# Substitutions in a minibinder against a phage tail tube protein

A tryptophan near the end of the target chain lends its broad aromatic ring to a site built largely from β-strands. The target is a phage tail tube protein from Acuticoccus, or possibly one domain of it.

Target sequence: MATQKKVSFQQYYIALGDGATPTEAFTRPCALASRTFTLTGTPAEVNLLDCADESLPMWTSREISIMSGTVAGEGTLDADDLETWRDWMLSAEVKNARIILDLPVADGGGYYQGPFVLTTFENVSAKENGTVTFSLEMMSAGTITWTDAAS

Starting binder sequence: SSNASINRQIIPINKGGKVTYELQQTLSFKDDDDDDDDDDEEEVEAFKMFMEMFEENMKLIAELEKQ

Folding the sequences together gives this model.
Amino acid sequence: MATQKKVSFQQYYIALGDGATPTEAFTRPCALASRTFTLTGTPAEVNLLDCADESLPMWTSREISIMSGTVAGEGTLDADDLETWRDWMLSAEVKNARIILDLPVADGGGYYQGPFVLTTFENVSAKENGTVTFSLEMMSAGTITWTDAAS
Amino acid sequence: SSNASINRQIIPINKGGKVTYELQQTLSFKDDDDDDDDDDEEEVEAFKMFMEMFEENMKLIAELEKQ
């Protein structure tokens, strides 16, 4: 990796979906200086949670982890991005979010994806250099799944 | 110094006299290191470890809930 920039060093990041069909675009709405991803799982015996995967036997008792999660973080926000976060907070809409390890699949890359709601968004204050600091928390509103990166 | 940490907790839950378990795992990164170390490699390894630990611990508590 001969050419790297500090911005491009962040290979673990969060992206938000735009809700488009048939292909949803995911973009990184901010740079987080700190980020915390918490997964919570409980075992459940359900045979129908994975209805989109018809290759699995319907007769087999399966233990499925029901995963929920939270993402929390703090960072510095460009004022141009503030409206996006405020609009999400005020709308109370569920948005798809990805927690992305932006690497090839050979290096273990991929992403967790699930529906999330924004539960906290605070503008803390302007720093002396004119940027805005913020904190956020979002919580899953449905099942979180993993997808391997495309090669 | 590492900018990544993994914590886990197994939380017993009493539901009407039946004990079940909840796994909570947290992966934290702090992107504030000015060293030229390859933080990307450390983050990748921590993420992989987090995923493997979560899957294994989920299987373990599922076994504990079955008799």

That tryptophan is the target's Trp146. The 67-residue binder pairs its second strand with the target's backbone from Ala33 to Gly41, and lays a helix across Trp146 and nearby side chains. All structures and outcomes here are computed, so each verdict reflects a prediction and no laboratory measurement.

Each candidate is made from the best design so far, called the template, and compared with it. Substitutions always refer to the binder.

## Candidate 1: T26I/I61F

How does predicted affinity compare with the template's after T26I/I61F?

Result: Predicted affinity is far lower. In the template, Thr26 on the binder's strand hydrogen-bonds to target Thr38, and Ile61 on its helix rests against target Pro43. Isoleucine lacks threonine's hydroxyl, and phenylalanine needs more room than isoleucine. Either could matter, but the candidate has no reliable pose to tell them apart.

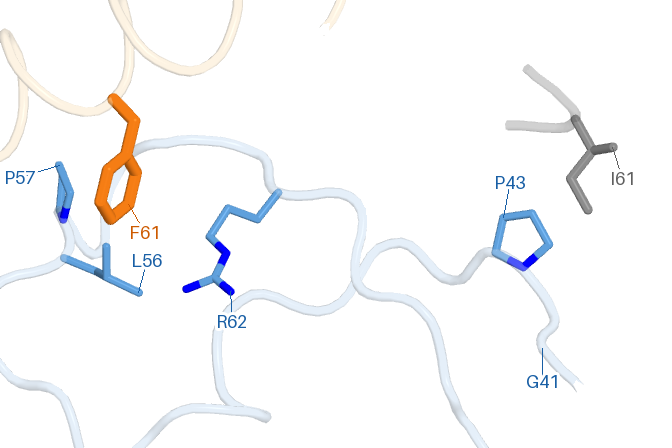
I61F, laid onto the template's pose near target Gly41, Pro43 and Arg62, with the old side chain gray, the new one orange and target residues blue. The close-ups each come from a single predicted structure, whose polar contacts are dashed; a bond that most other predictions lack is treated as absent in the text.

## Candidate 2: T26V/F29L

How does T26V/F29L alter the modelled interaction?

Result: The modelled interaction is diminished. Valine matches threonine's shape but cannot keep its hydrogen bond to target Thr38. Leucine replaces a ring on the binder's strand that lies against target Tyr12 and Arg35. The candidate's placement is uncertain, and neither substitution can be blamed alone.

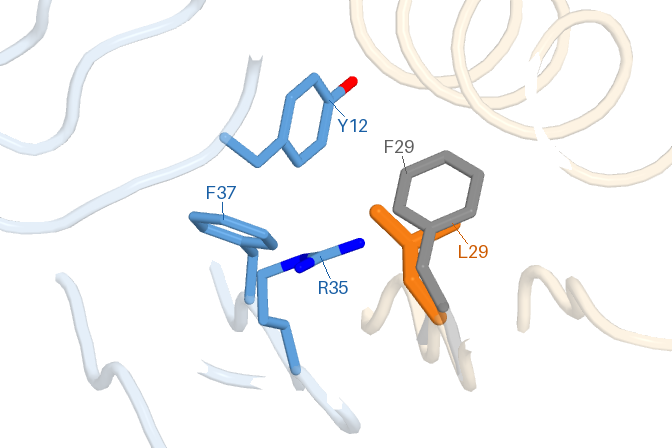
F29L beside target Tyr12, Arg35 and Phe37.

## Candidate 3: Q25E/F29Y

Does Q25E/F29Y reduce predicted binding?

Result: Yes, predicted binding falls sharply. Binder Gln25 pairs with target Leu39 through its backbone, which glutamate could also do, though it adds charge to an already acidic binder. Tyrosine adds a hydroxyl to the ring beside target Tyr12 and Arg35. Charge or crowding may be responsible, but no dependable pose emerges.

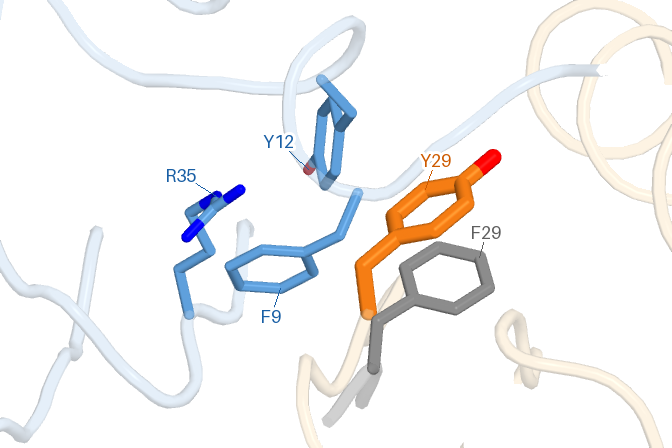
F29Y with target Phe9, Tyr12 and Arg35.

## Candidate 4: M51K

Which is expected to bind more strongly, M51K or the template?

Result: The candidate is predicted to be far stronger. Met51 on the binder's helix touches target Tyr112 and Trp146, while lysine keeps only Trp146. Elsewhere, binder Val44 gains contact with target Gln11, and binder Ala62 leaves target Pro43.

These small shifts do not explain so large a gain. Plausibly, lysine's hydrocarbon stem covers the tryptophan while its charged tip stays in water and offsets some of the binder's negative charge. M51K enters the template.

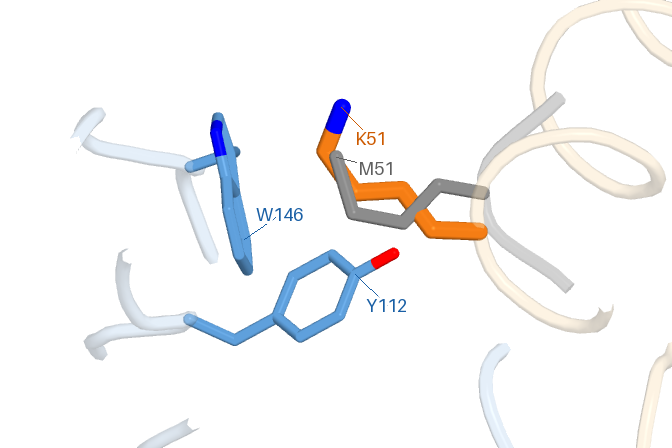
M51K next to target Tyr112 and Trp146.

## Candidate 5: L23P

What happens to predicted affinity if the only difference is L23P?

Result: Predicted affinity drops a long way. Leu23, on the binder's strand, makes a backbone hydrogen bond with target Gly41. Proline has no amide hydrogen to donate and fits poorly within a paired strand. Disrupted pairing is the likely cause, although the candidate yields no trustworthy pose to confirm it.

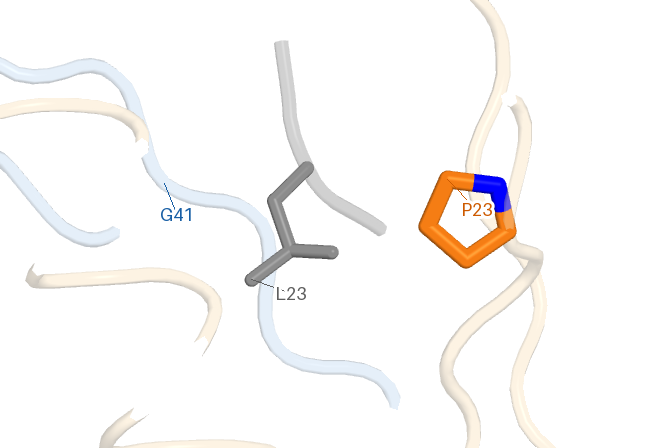
L23P, laid onto the template's pose beside target Gly41.

## Candidate 6: E22Q

What does E22Q do to the computed interaction?

Result: The computed interaction is essentially unaltered. Glu22 on the binder's strand touches target Thr40 and Thr42, and glutamine keeps only Thr40. Target Tyr12 trades its contact with binder Phe29 for one with binder Glu43, and binder Phe54 reaches target Gly41. The charge at position 22 seems dispensable, as might be expected beside neutral threonines. The template keeps Glu22.

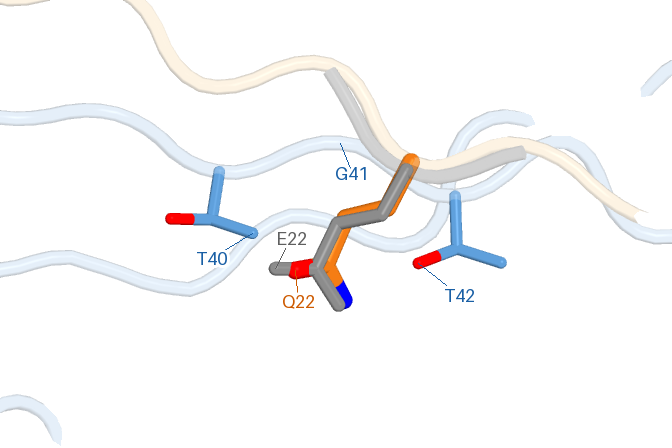
E22Q alongside target Thr40, Gly41 and Thr42.

## Candidate 7: F29V/D31E

Is predicted binding reduced by F29V/D31E?

Result: No, predicted binding increases. Like the phenylalanine before it, binder Val29 lies against target Tyr12 and Arg35 and pairs with the Arg35 backbone. Binder Glu31 likewise keeps aspartate's packing and backbone hydrogen bond with target Ala33.

The unchanged contacts leave the gain unexplained. Valine's branched side chain favors strands, and glutamate carries its charge farther out, so either may help. Both join the template.

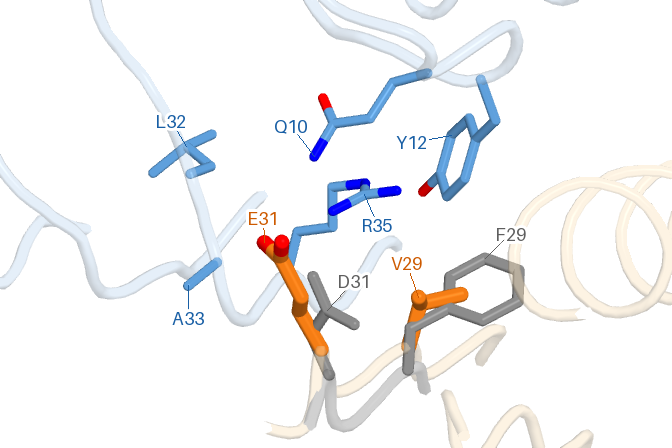
F29V/D31E among target Gln10, Tyr12, Ala33 and Arg35.

## Candidate 8: D35V/D40L

Between D35V/D40L and the template, which is predicted to hold the target more tightly?

Result: The candidate appears stronger in the prediction. Binder position 35 lies in a loop and makes no lasting target contact as either residue. On the binder's helix, Asp40 only grazes target Phe9, Gln10 and Gln11, whereas leucine settles against Phe9 and Gln10.

A nonpolar side chain should suit the phenylalanine ring better than a carboxylate does. However, both substitutions remove negative charge, and neither is tested alone. Both are carried forward.

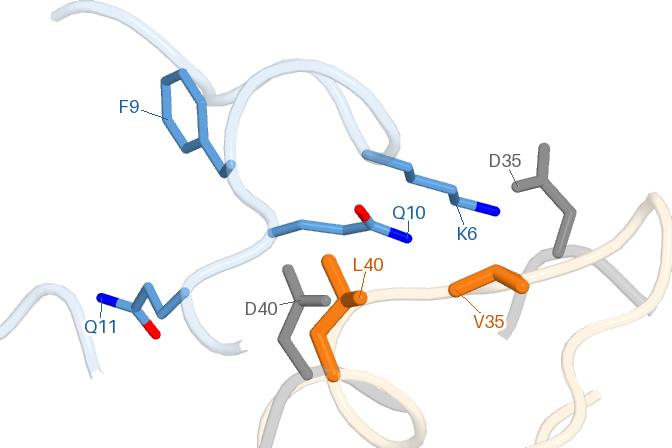
D35V/D40L, with target Phe9, Gln10 and Gln11.

## Candidate 9: L27W/K48N

How does the expected affinity of L27W/K48N compare with the template's?

Result: Expected affinity is much lower. On the binder's strand, Trp27 keeps leucine's contact with target Tyr12 and its backbone bond to target Phe37. On the helix, Asn48 still hydrogen-bonds to the backbone of target Asp107 but loses lysine's contact with target Leu101.

The pose also shifts. Binder Glu31 loses a hydrogen bond to target Gln10, binder Leu40 leaves that same residue, and binder Glu43 loses its salt bridge with target Arg35. The bulky tryptophan may push the binder aside, though the shorter asparagine could also contribute.

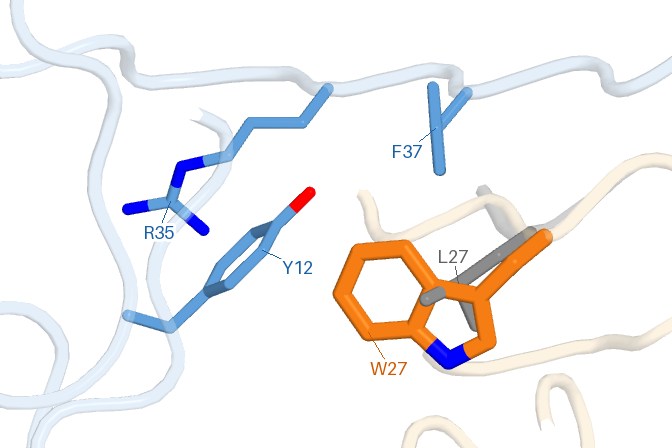
L27W near target Tyr12, Arg35 and Phe37.

## Candidate 10: E43Y/M58Q

How is the modelled interaction affected by E43Y/M58Q?

Result: The modelled interaction is greatly diminished. Tyrosine cannot replace the salt bridge from binder Glu43 to target Arg35. Farther along the helix, polar glutamine replaces Met58, whose flexible, nonpolar chain fits against target Gly41, Thr42, Pro43 and Ser65. Both changes could be costly, but the candidate's pose is too uncertain to say.

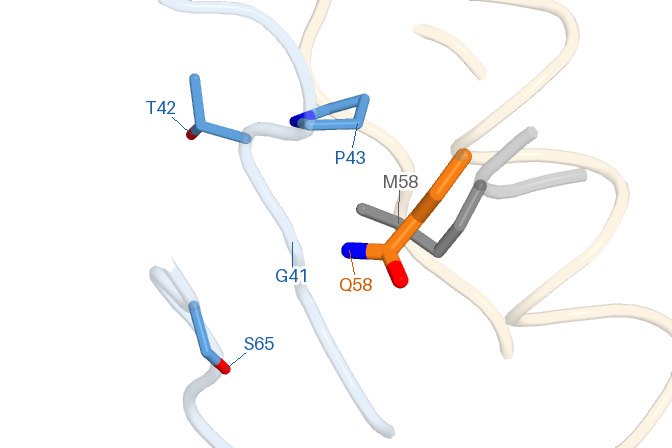
M58Q facing target Gly41, Thr42, Pro43 and Ser65.

## Candidate 11: V29Q/F50L

Does V29Q/F50L weaken predicted binding?

Result: Yes, predicted binding is much weaker. Glutamine puts a polar group where binder Val29 meets target Tyr12 and Arg35. Leucine shrinks Phe50, a ring on the binder's helix that covers target Phe37 and Leu39. Poorer nonpolar packing is a reasonable inference, with no reliable pose to check it against.

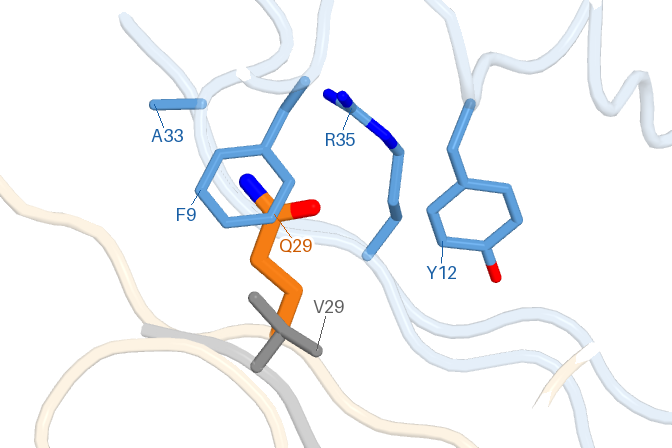
V29Q amid target Phe9, Tyr12, Ala33 and Arg35.

## Candidate 12: D37L/F47M

Which ranks higher for predicted binding, D37L/F47M or the template?

Result: The template is predicted to bind far more strongly. Asp37 on the binder's helix has no steady partner on the target. Binder Phe47, by contrast, nests among target Tyr12, Ile99, Leu101, Tyr112 and Trp146. Methionine may fill this hydrophobic pocket less well than a flat ring. That makes F47M the likelier cause, although it is not isolated and the candidate has no dependable pose.

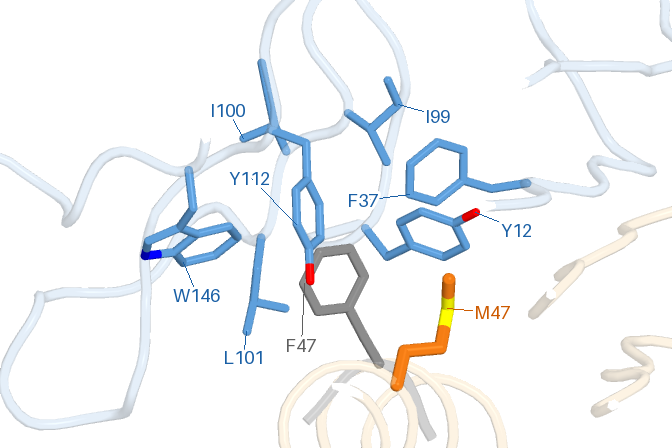
F47M, laid onto the template's pose among target Tyr12, Ile99, Leu101, Tyr112 and Trp146.

## Candidate 13: E43I/F47Y

Where does E43I/F47Y leave predicted affinity relative to the template?

Result: Predicted affinity is lower. Binder Ile43 touches target Tyr12 but gives up the salt bridge with target Arg35. Binder Tyr47 keeps the phenylalanine's pocket contacts, adds target Ile100 and hydrogen-bonds to the backbone of target Ile99. Binder Leu40 loses target Gln10.

The new contacts bring no net benefit. The missing salt bridge may outweigh them, or burying a hydroxyl may cost more than its hydrogen bond returns.

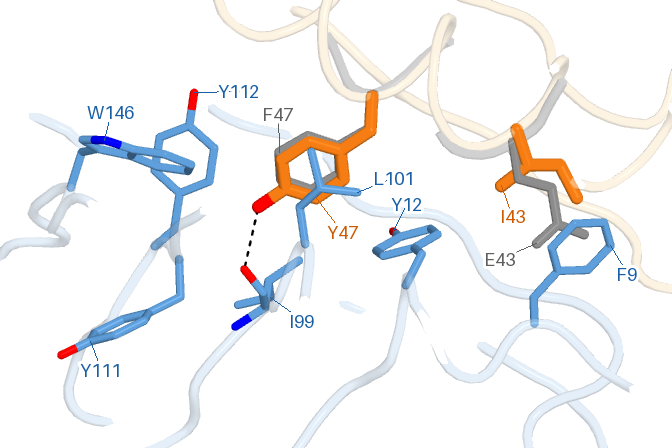
E43I/F47Y with target Tyr12, Ile99, Leu101, Tyr112 and Trp146.

## Candidate 14: T26P/V29A

How does T26P/V29A change the computed interaction?

Result: The computed interaction is severely diminished. Proline removes the hydroxyl that links binder Thr26 to target Thr38 and may distort the strand. Alanine at binder position 29 offers little surface to target Tyr12 and Arg35, and favors strands less than valine. A weakened strand would fit the outcome, but the candidate cannot be placed with confidence.

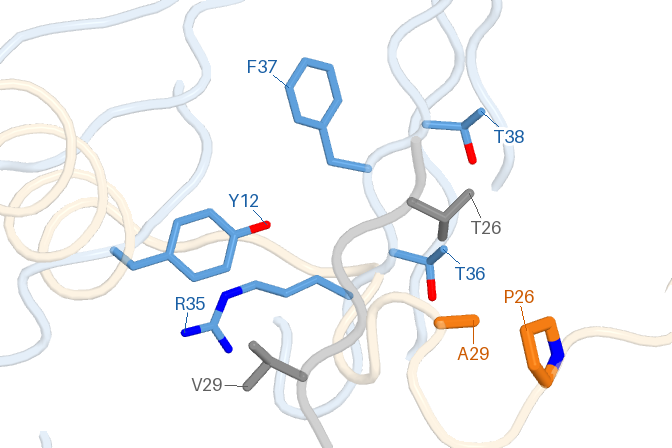
T26P/V29A, laid onto the template's pose along target Tyr12, Arg35, Thr36, Phe37 and Thr38.

## Candidate 15: F50V/E65L

Does predicted binding fall with F50V/E65L?

Result: Yes, predicted binding falls steeply. Valine is much shorter than binder Phe50 and may leave a gap over target Phe37 and Leu39. Leucine replaces Glu65, which touches target Pro43 from the end of the binder's helix. No convincing pose is found. Both candidates that shrink Phe50 fare badly, suggesting that its size matters, though each carries a second substitution.

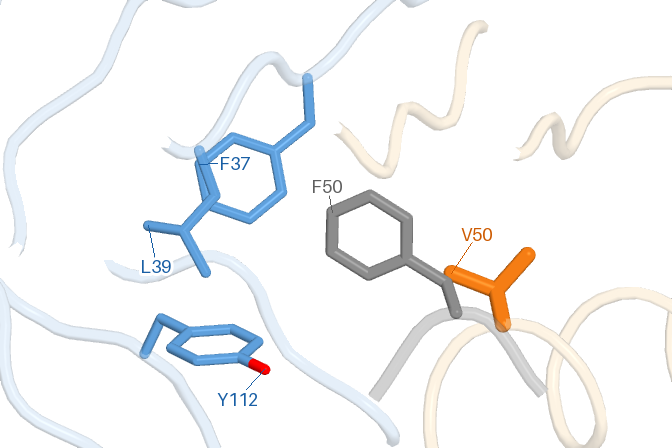
F50V, laid onto the template's pose near target Phe37, Leu39 and Tyr112.

## Candidate 16: L23F/F47L

Which is the stronger predicted binder, L23F/F47L or the template?

Result: The template is predicted to be much stronger. Binder Phe23 keeps the backbone bond to target Gly41 and also rests against it. Binder Leu47 retains target Tyr12 and Leu101 and gains Gln11, but no longer reaches Ile99, Tyr112 or Trp146.

Among other shifts, binder Val44 and Lys48 leave target Leu101, picking up packing on target Leu103 and Asp107 respectively. An underfilled pocket is the likeliest explanation, although L23F may play a part.

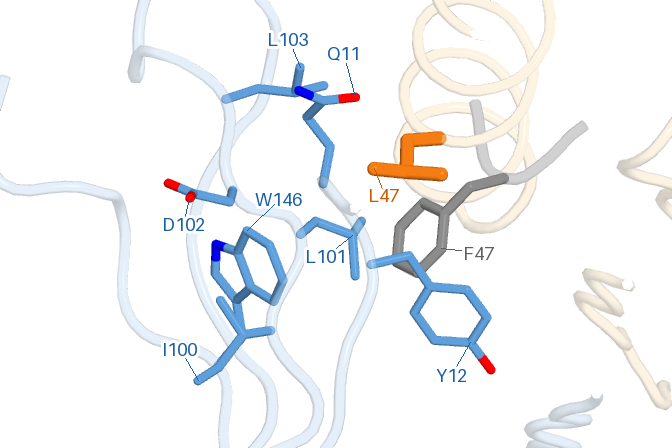
F47L with target Gln11, Tyr12, Leu101 and Trp146.

## The final design

Candidate 8 is the best overall. It carries F29V/D31E/D35V/D40L/M51K and is predicted to bind far better than the start, with a confidently modelled interface.

Final binder sequence: SSNASINRQIIPINKGGKVTYELQQTLSVKEDDDVDDDDLEEEVEAFKMFKEMFEENMKLIAELEKQ

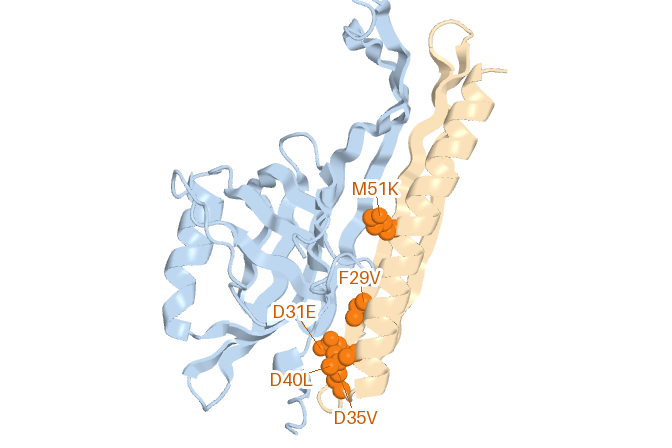
The final complex, with the target pale blue, the binder pale orange and side chains that differ from the start as orange spheres.

## What this target wants

The predictions favor a binder strand that pairs with target Ala33, Arg35, Phe37, Leu39 and Gly41. Along it, they favor Thr26 for its hydrogen bond to target Thr38, a moderately sized Leu27, and Val29 together with Glu31. In the final model, that glutamate reaches target Gln10 and forms a salt bridge with target Arg35. Binder position 22 accepts glutamate or glutamine.

On the helix, the predictions favor Phe47 in the pocket lined by target Tyr12, Tyr112 and Trp146, and Phe50 over target Phe37 and Leu39. Binder Glu43 complements target Arg35, Leu40 covers target Phe9, and Met58 fits beside target Pro43. Most of these preferences rest on paired substitutions and remain tentative. The clearest isolated gain comes from lysine at position 51, beside target Trp146.

The predictions argue against proline in the pairing strand, extra bulk at position 27, smaller side chains at 47 or 50, and loss of the acid at 43.